# Fitting a minibinder to 3-dehydroquinate dehydratase

How do you grip a surface where an exposed β-strand lies between helices, and greasy side chains sit among charged ones? A partner must satisfy backbone hydrogen bonds and cover hydrophobic patches without stranding polar groups away from water. That is the problem this site on 3-dehydroquinate dehydratase poses for our 91-residue minibinder.

Here is the target: MAHLLLLHGPNLNLLGTREPEVYGRTTLAQIDAALVDRAQAAGHVLHCLQSNAEHVLVERIHAAREDGTAYILINPAAFTHTSVALRDALLGVGLPFVEIHLSNPHAREPFRHHSYLSDKADGVICGFGADSYRLALEAVIARLERDA

And here is the starting binder: MKKLTQDELIELAKKEGKSDNPKKVLMVNAEFGIKDGDDEVKSSLAISGVDVNKLSDELKQALKDYQTDKIKKIYKGKDIDIDFEIKNFLN

A model of the two together, with the target as the first chain:
Amino acid sequence: MAHLLLLHGPNLNLLGTREPEVYGRTTLAQIDAALVDRAQAAGHVLHCLQSNAEHVLVERIHAAREDGTAYILINPAAFTHTSVALRDALLGVGLPFVEIHLSNPHAREPFRHHSYLSDKADGVICGFGADSYRLALEAVIARLERDA
Amino acid sequence: MKKLTQDELIELAKKEGKSDNPKKVLMVNAEFGIKDGDDEVKSSLAISGVDVNKLSDELKQALKDYQTDKIKKIYKGKDIDIDFEIKNFLN
């Protein structure tokens, strides 16, 4: 049994209600429920948090050092391209993490082509909409079983 | 209700609220603001195969209390008001 942490960055609270042609019709609640169900079927517990505020995400990552978190799944949203603070928080706690994106940032504006997280993430899953989360969780579950 | 760990609360909820529909997910949703920043945080604990209507009010309150204590520990020294919603979501 491992405790897993899923973090969602800014504006992801709007999923399924705005621009469905770009982001799909799946809500954040549906994503969380599906991933929790899958993690529980694998014998794990998934904790979820979304915030638009950088410091909320940073402080939650800090707490993961001490609360028994084994792996972080993070969709940093816009903070992917701007946040040294998130990068330093993830490196500072020393926990493994996977970076998630709904869209493919390499097919978008040039300022989205760089990630402050991707050089240190165990992997990056992008471009599959809500399935990016599901695929990332499958990779994490497989990693935990291989390392058990 | 005696003080339980989160894992004990999860197992008690699975036992007490066992649903015939394994796709029924219990969502314990916490929404709170961190004062002075006007920041909204959405945090959830979810448990598969649990029917909210089978859970005692005491167990529902214990789930909320545990989540409250955890949130206040993480964001220690901040003024936090938490709104809870406990409901089923069909996965």

Every structure and verdict you will meet is a computed prediction, untested by experiment.

At the outset, the binder's second strand pairs with the target's backbone at Cys48 and Gln50, while neighbouring elements reach the flanking helices. Each design mutates the best design so far, and mutations always refer to the binder.

## Asn91Thr

We begin with Asn91Thr, which scores level with the start. The binder's last residue gives up its hydrogen bond to target Asp37 and shifts from Ala34 to Ala33. Binder Lys23 gains a salt bridge with Asp37, perhaps compensating. We keep asparagine.

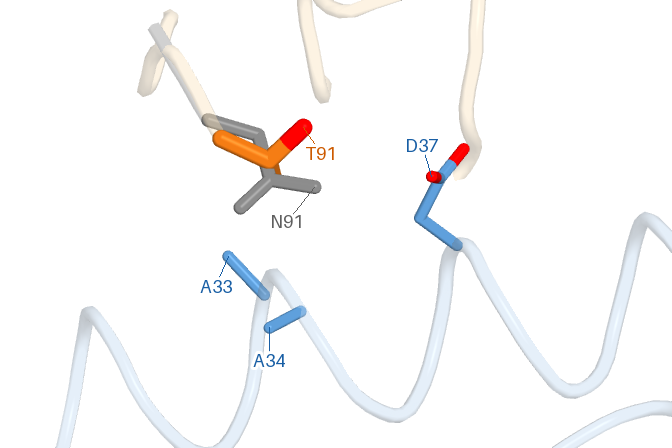
Asn91Thr near target Ala33, Ala34 and Asp37, with the old side chain gray, the new one orange and target residues blue. Here and below, any dashes link polar atoms that lie close in one sampled model; some don't hold up in repeat predictions, and the text doesn't count them.

## Val41Glu

With Val41Glu, the modelled interaction gets much weaker. This second-strand valine rests against target Leu49 and Val56, and with glutamate no reliable binding mode emerges. A longer, charged side chain probably suits this hydrophobic spot poorly.

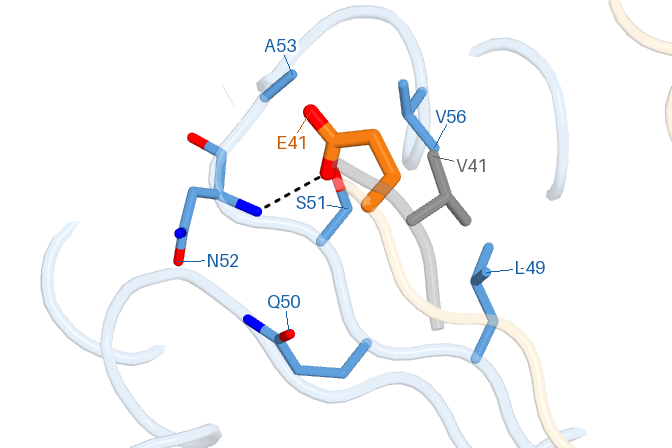
Val41Glu beside target Leu49, Ala53 and Val56.

## Lys42Tyr

Next door, Lys42Tyr makes no real difference to the prediction. Both residues hydrogen-bond to target Gln50 backbone to backbone, which plausibly explains why the side chain matters little. Lysine stays.

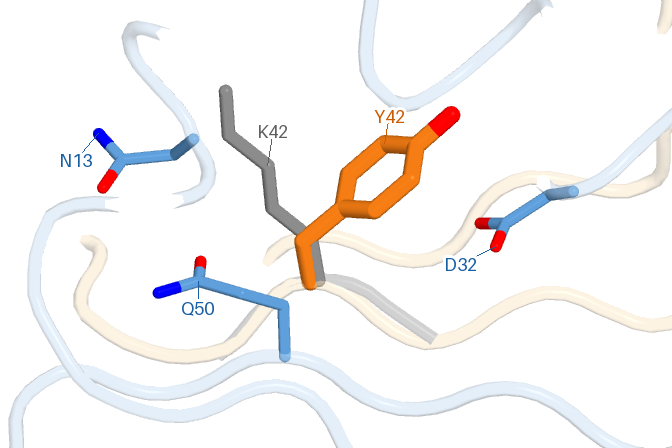
Lys42Tyr near target Gln50.

## Ile74Gln

Ile74Gln scores far below the best design so far. From the second helix, isoleucine leans on target Arg60 and Ala63; with glutamine, the binder cannot be placed confidently. Arginine has a hydrocarbon stem, so a nonpolar partner likely suits this patch better than an amide.

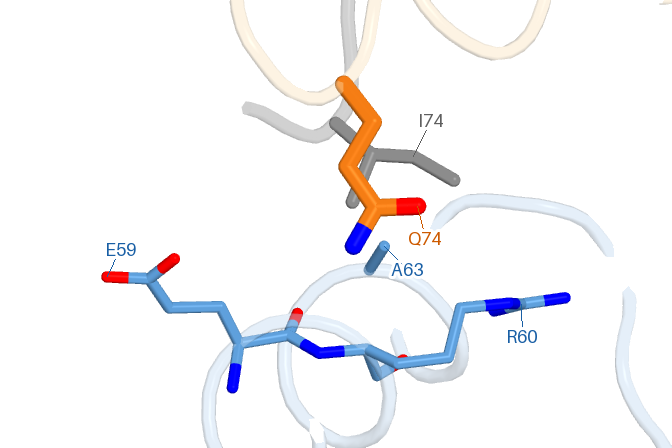
Ile74Gln facing target Glu59, Arg60 and Ala63.

## Ser48Glu/Lys78Leu

Ser48Glu/Lys78Leu is expected to hurt badly, and leaves no convincing complex. Binder Ser48, on the second strand, hydrogen-bonds to target Asp37 and, through its backbone, to Gln40. Loop residue Lys78 has no lasting target contact. Putting a carboxylate beside Asp37 is the natural suspect, though the mutations are not separated.

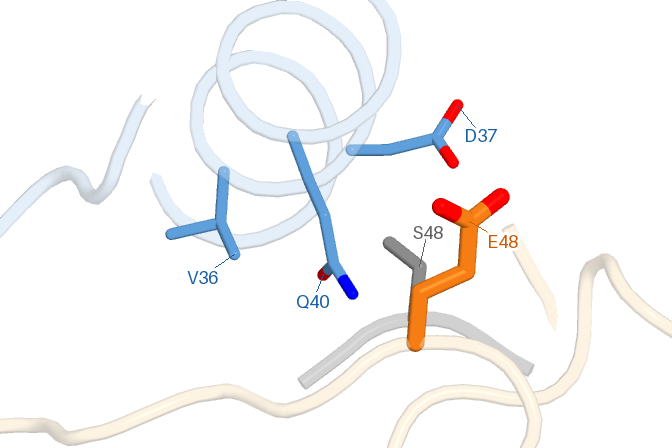
Ser48Glu near target Val36, Asp37 and Gln40.

## Ser43Asn/Ser44Leu

The modelled interaction also weakens sharply with Ser43Asn/Ser44Leu. Binder Ser43 grazes target Cys48 and Leu49, and Ser44 pairs with the Cys48 backbone. The mutant's placement is uncertain; larger side chains may disturb the strand pairing, but either could be responsible.

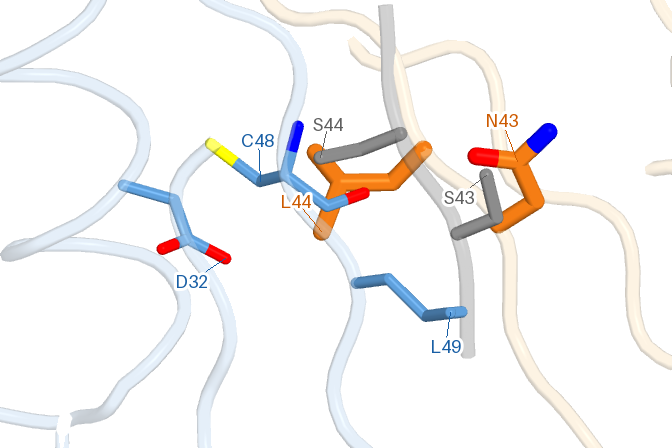
Ser43Asn/Ser44Leu near target Asp32, Cys48 and Leu49.

## Ser44Tyr/Ser48Tyr

Ser44Tyr/Ser48Tyr scores far below the start, with no dependable docked structure. Rings replace the serines that bond to target Cys48, Asp37 and Gln40. Crowding along the strand is plausible, although we cannot assign it to one position.

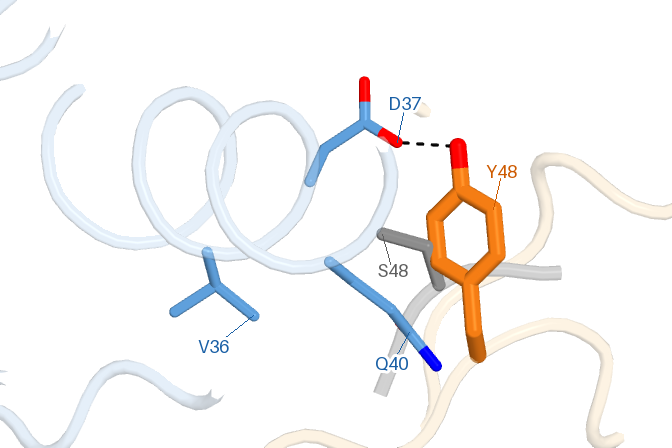
Ser48Tyr beside target Val36, Asp37 and Gln40.

## Tyr75Ala

For Tyr75Ala, the predicted interaction is much weaker. This loop tyrosine lies against target Val56 and Glu59 and hydrogen-bonds to the Val56 backbone. Alanine offers neither ring nor hydroxyl, and the model no longer settles on a complex, suggesting that tyrosine is an anchor.

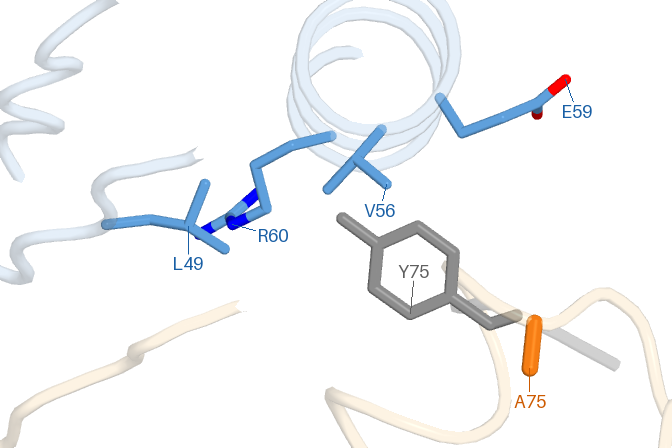
Tyr75Ala near target Val56, Glu59 and Arg60.

## Ser48Val

Ser48Val is expected to hurt. Valine touches target Val36, Asp37 and Gln40 and keeps the backbone bond to Gln40, but cannot hydrogen-bond to Asp37. Binder Lys14 also loses contact with Gln40. Added hydrophobic contact apparently cannot replace the fit of a small hydroxyl.

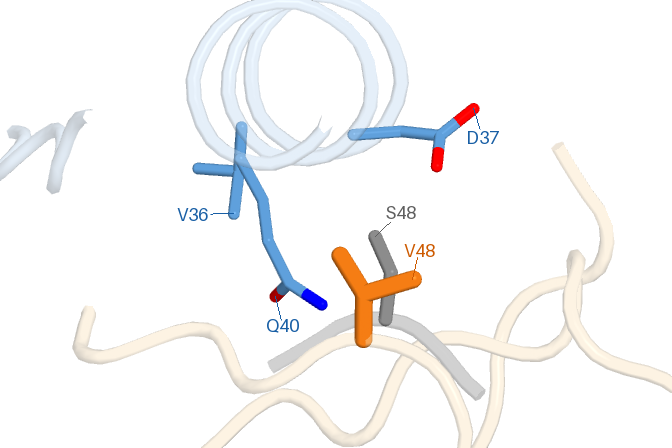
Ser48Val against target Val36, Asp37 and Gln40.

## Ile10Tyr/Val41Tyr

Ile10Tyr/Val41Tyr scores far below the best design so far. Originally, Ile10 in the first helix covers target Val45, and Val41 meets Leu49 and Val56. The mutant yields no trustworthy arrangement, perhaps because one or both rings are too bulky.

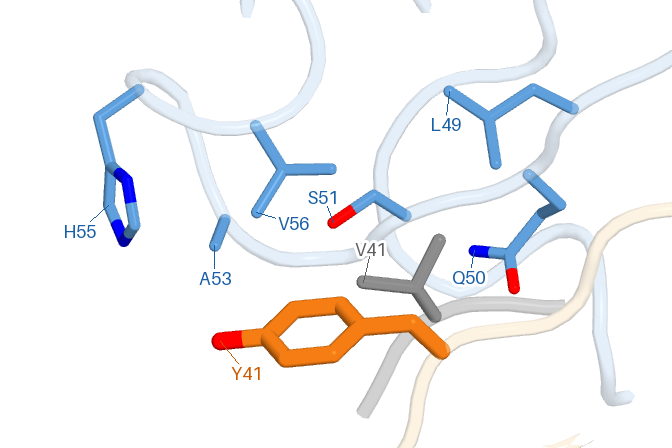
Val41Tyr near target Leu49, His55 and Val56.

## Pro22Phe

Pro22Phe leaves the modelled interaction essentially unchanged. This loop position only brushes target Asp37 with either residue, so the ring seems to have little to grip. We retain proline.

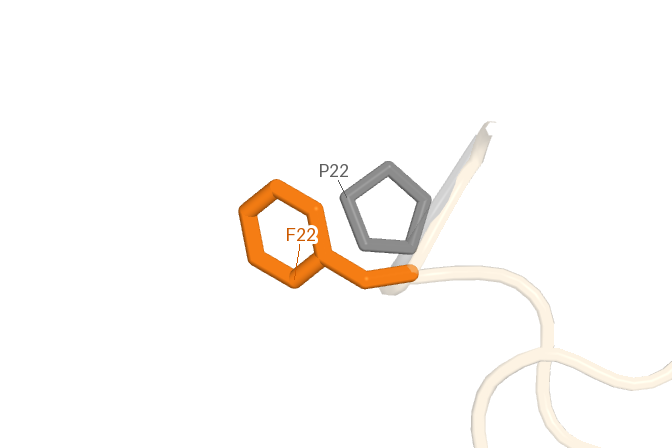
Pro22Phe, with no target residue close enough to draw.

## Gln6Glu/Phe89Tyr

With Gln6Glu/Phe89Tyr, the modelled interaction gets stronger. In the first helix, Gln6 merely skims the target, whereas Glu6 hydrogen-bonds to its His47. On the third strand, Tyr89 keeps target Ala29 but loses Gln30 and Ala33, while binder Asn91 gains packing against Asp37. The new hydrogen bond is an attractive explanation, but neither mutation is tested alone. Both carry forward.

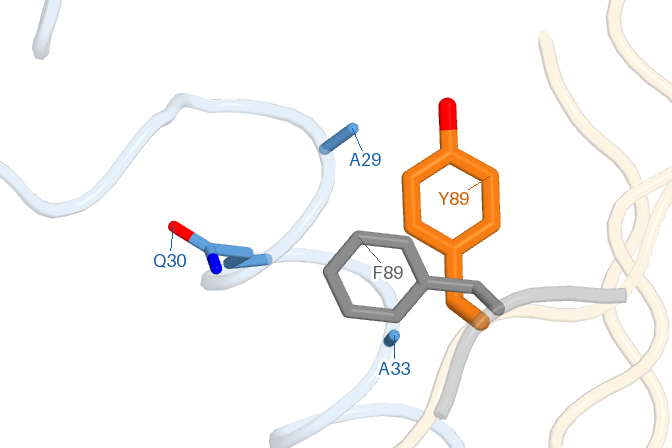
Phe89Tyr beside target Ala29, Gln30 and Ala33.

## Ser48Arg/Asn91Trp

Ser48Arg/Asn91Trp scores below this new best design. Arginine forms a salt bridge with target Asp37, while tryptophan keeps the terminal packing but loses asparagine's hydrogen bond to it. Binder Ala46 gains a backbone bond to target Gln40, and Ser43 loses contact with Leu49. Bulk at either position may outweigh the charge pairing.

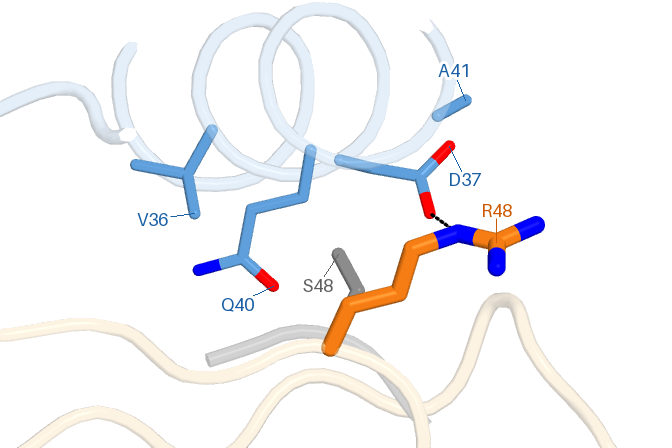
Ser48Arg near target Val36, Asp37 and Gln40.

## Lys42Asn

Lys42Asn ties, more or less, with the best design so far. Asparagine preserves the backbone pairing with target Gln50 and adds a side-chain hydrogen bond to it. Again the backbone seems to be what counts, and lysine remains.

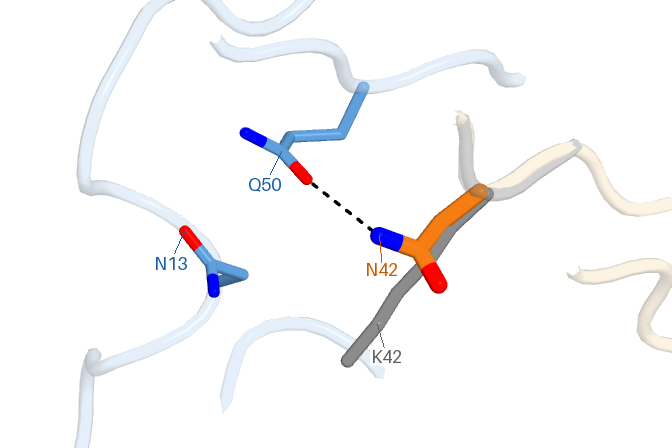
Lys42Asn near target Asn13 and Gln50.

## Met27Phe/Ala46Thr

The predicted interaction weakens with Met27Phe/Ala46Thr. On the first strand, phenylalanine extends methionine's contact with target Ala33 to Ala29 and Asp32. On the second, threonine meets target Val36, as alanine does. Yet binder Glu40 loses its backbone bond to target Ser51, so either larger residue may be nudging the paired strand away.

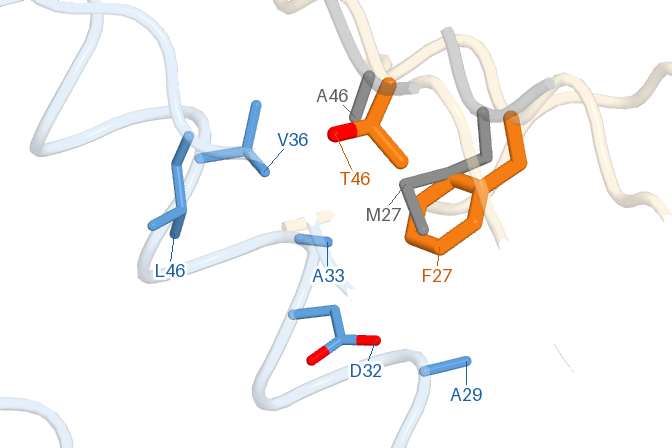
Met27Phe/Ala46Thr along target Ala29, Asp32, Ala33 and Val36.

## Ser48Asn

Ser48Asn is expected to hurt. Asparagine retains serine's contacts and adds hydrogen bonds to target Gln40 and the Asp37 backbone, but binder Ser43 slips off target Leu49. Every replacement tried here is larger than serine, so size may matter more than extra bonds.

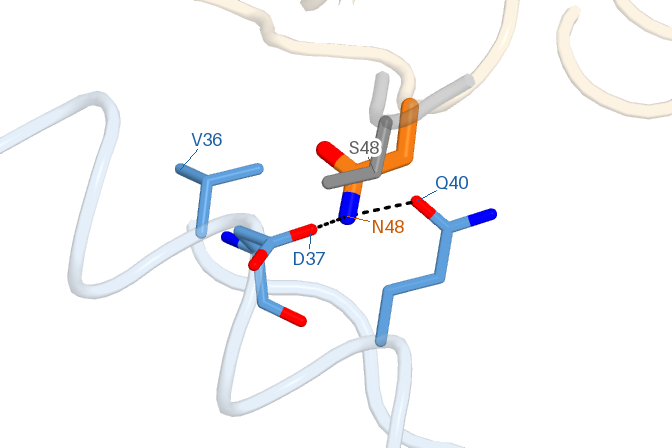
Ser48Asn against target Val36, Asp37 and Gln40.

## Pro22Tyr

Pro22Tyr neither helps nor hurts appreciably in the model. Like proline and phenylalanine, tyrosine scarcely reaches target Asp37. The position appears peripheral, and proline stays.

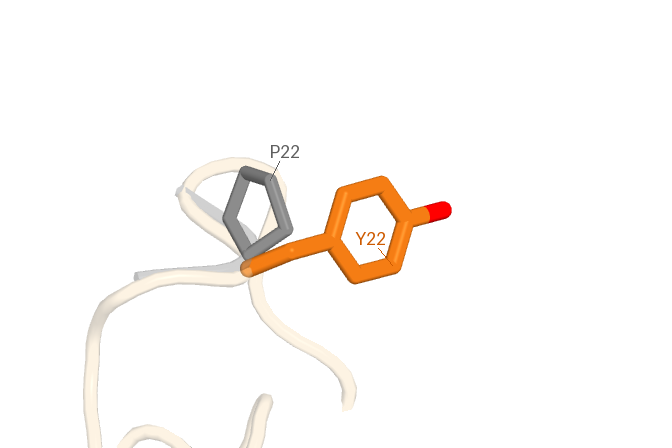
Pro22Tyr, with no target residue within drawing range.

## Val41Ala

Val41Ala scores above the best design so far. Alanine only lightly touches target Leu49 and Val56, where valine packs. Binder Phe32 now meets Leu49, while Ser43 loses that contact. A smaller residue may let its neighbours settle better, consistent with the poor showing of the glutamate and tyrosine designs. We keep alanine.

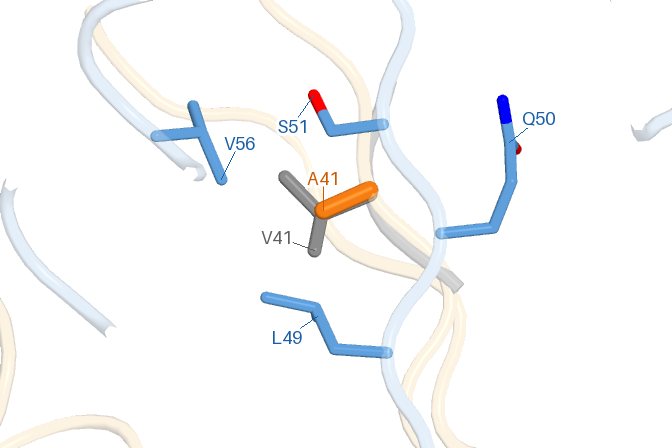
Val41Ala near target Leu49, Gln50, Ser51 and Val56.

## Ala46Gly

With Ala46Gly, the modelled interaction gets much stronger. Glycine largely relinquishes alanine's contact with target Val36, but binder Val25 and Met27 now pack there, and Met27 also reaches Asp32. Removing a methyl group probably lets the first strand close against the target helix, which also fits the lower score of the threonine design. Glycine is kept.

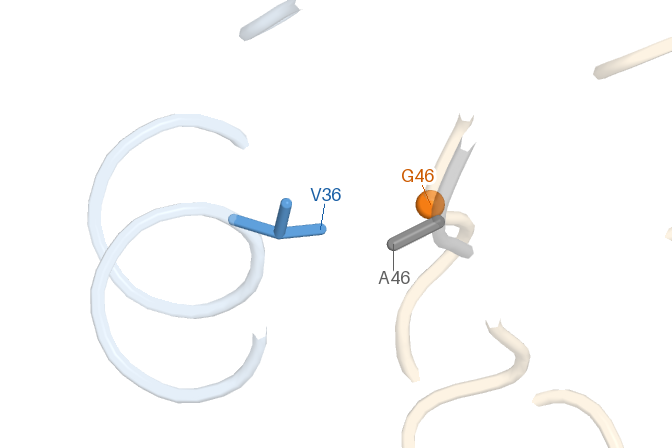
Ala46Gly opposite target Val36.

## What this target asks of a binder

The best design overall carries Gln6Glu/Val41Ala/Ala46Gly/Phe89Tyr and scores far above the start, with a confidently predicted interface.

Its sequence is: MKKLTEDELIELAKKEGKSDNPKKVLMVNAEFGIKDGDDEAKSSLGISGVDVNKLSDELKQALKDYQTDKIKKIYKGKDIDIDFEIKNYLN

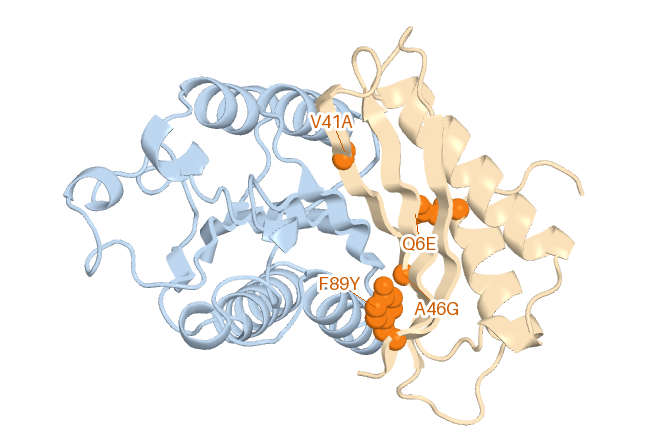
The final complex, with the target pale blue, the binder pale orange and side chains that differ from the start as orange spheres.

The predictions favor a closely fitting strand with small side chains. Binder positions 42 and 44 pair with the backbone of target Gln50 and Cys48, and position 42 tolerates varied residues. Alanine at 41 and glycine at 46 appear to leave room for binder Phe32 to cover target Leu49, and for Val25 and Met27 to cover Val36. Serine is preferred at 48, facing target Asp37 and Gln40.

Around that strand, the models favor hydrophobic Ile74 against target Arg60 and Ala63, and Tyr75, with its ring and hydroxyl, against Val56 and Glu59. Binder Glu6, bonding to target His47, and Tyr89, over Ala29 and Ala33, are supported only as a pair.

They argue against charge at binder position 41, bulk at 41, 43, 44, 46 or 48, a polar amide at 74 and truncation at 75, though several of those size warnings rest on paired mutations. On this surface, an added contact seems worthwhile only if the rest of the binder can still lie close.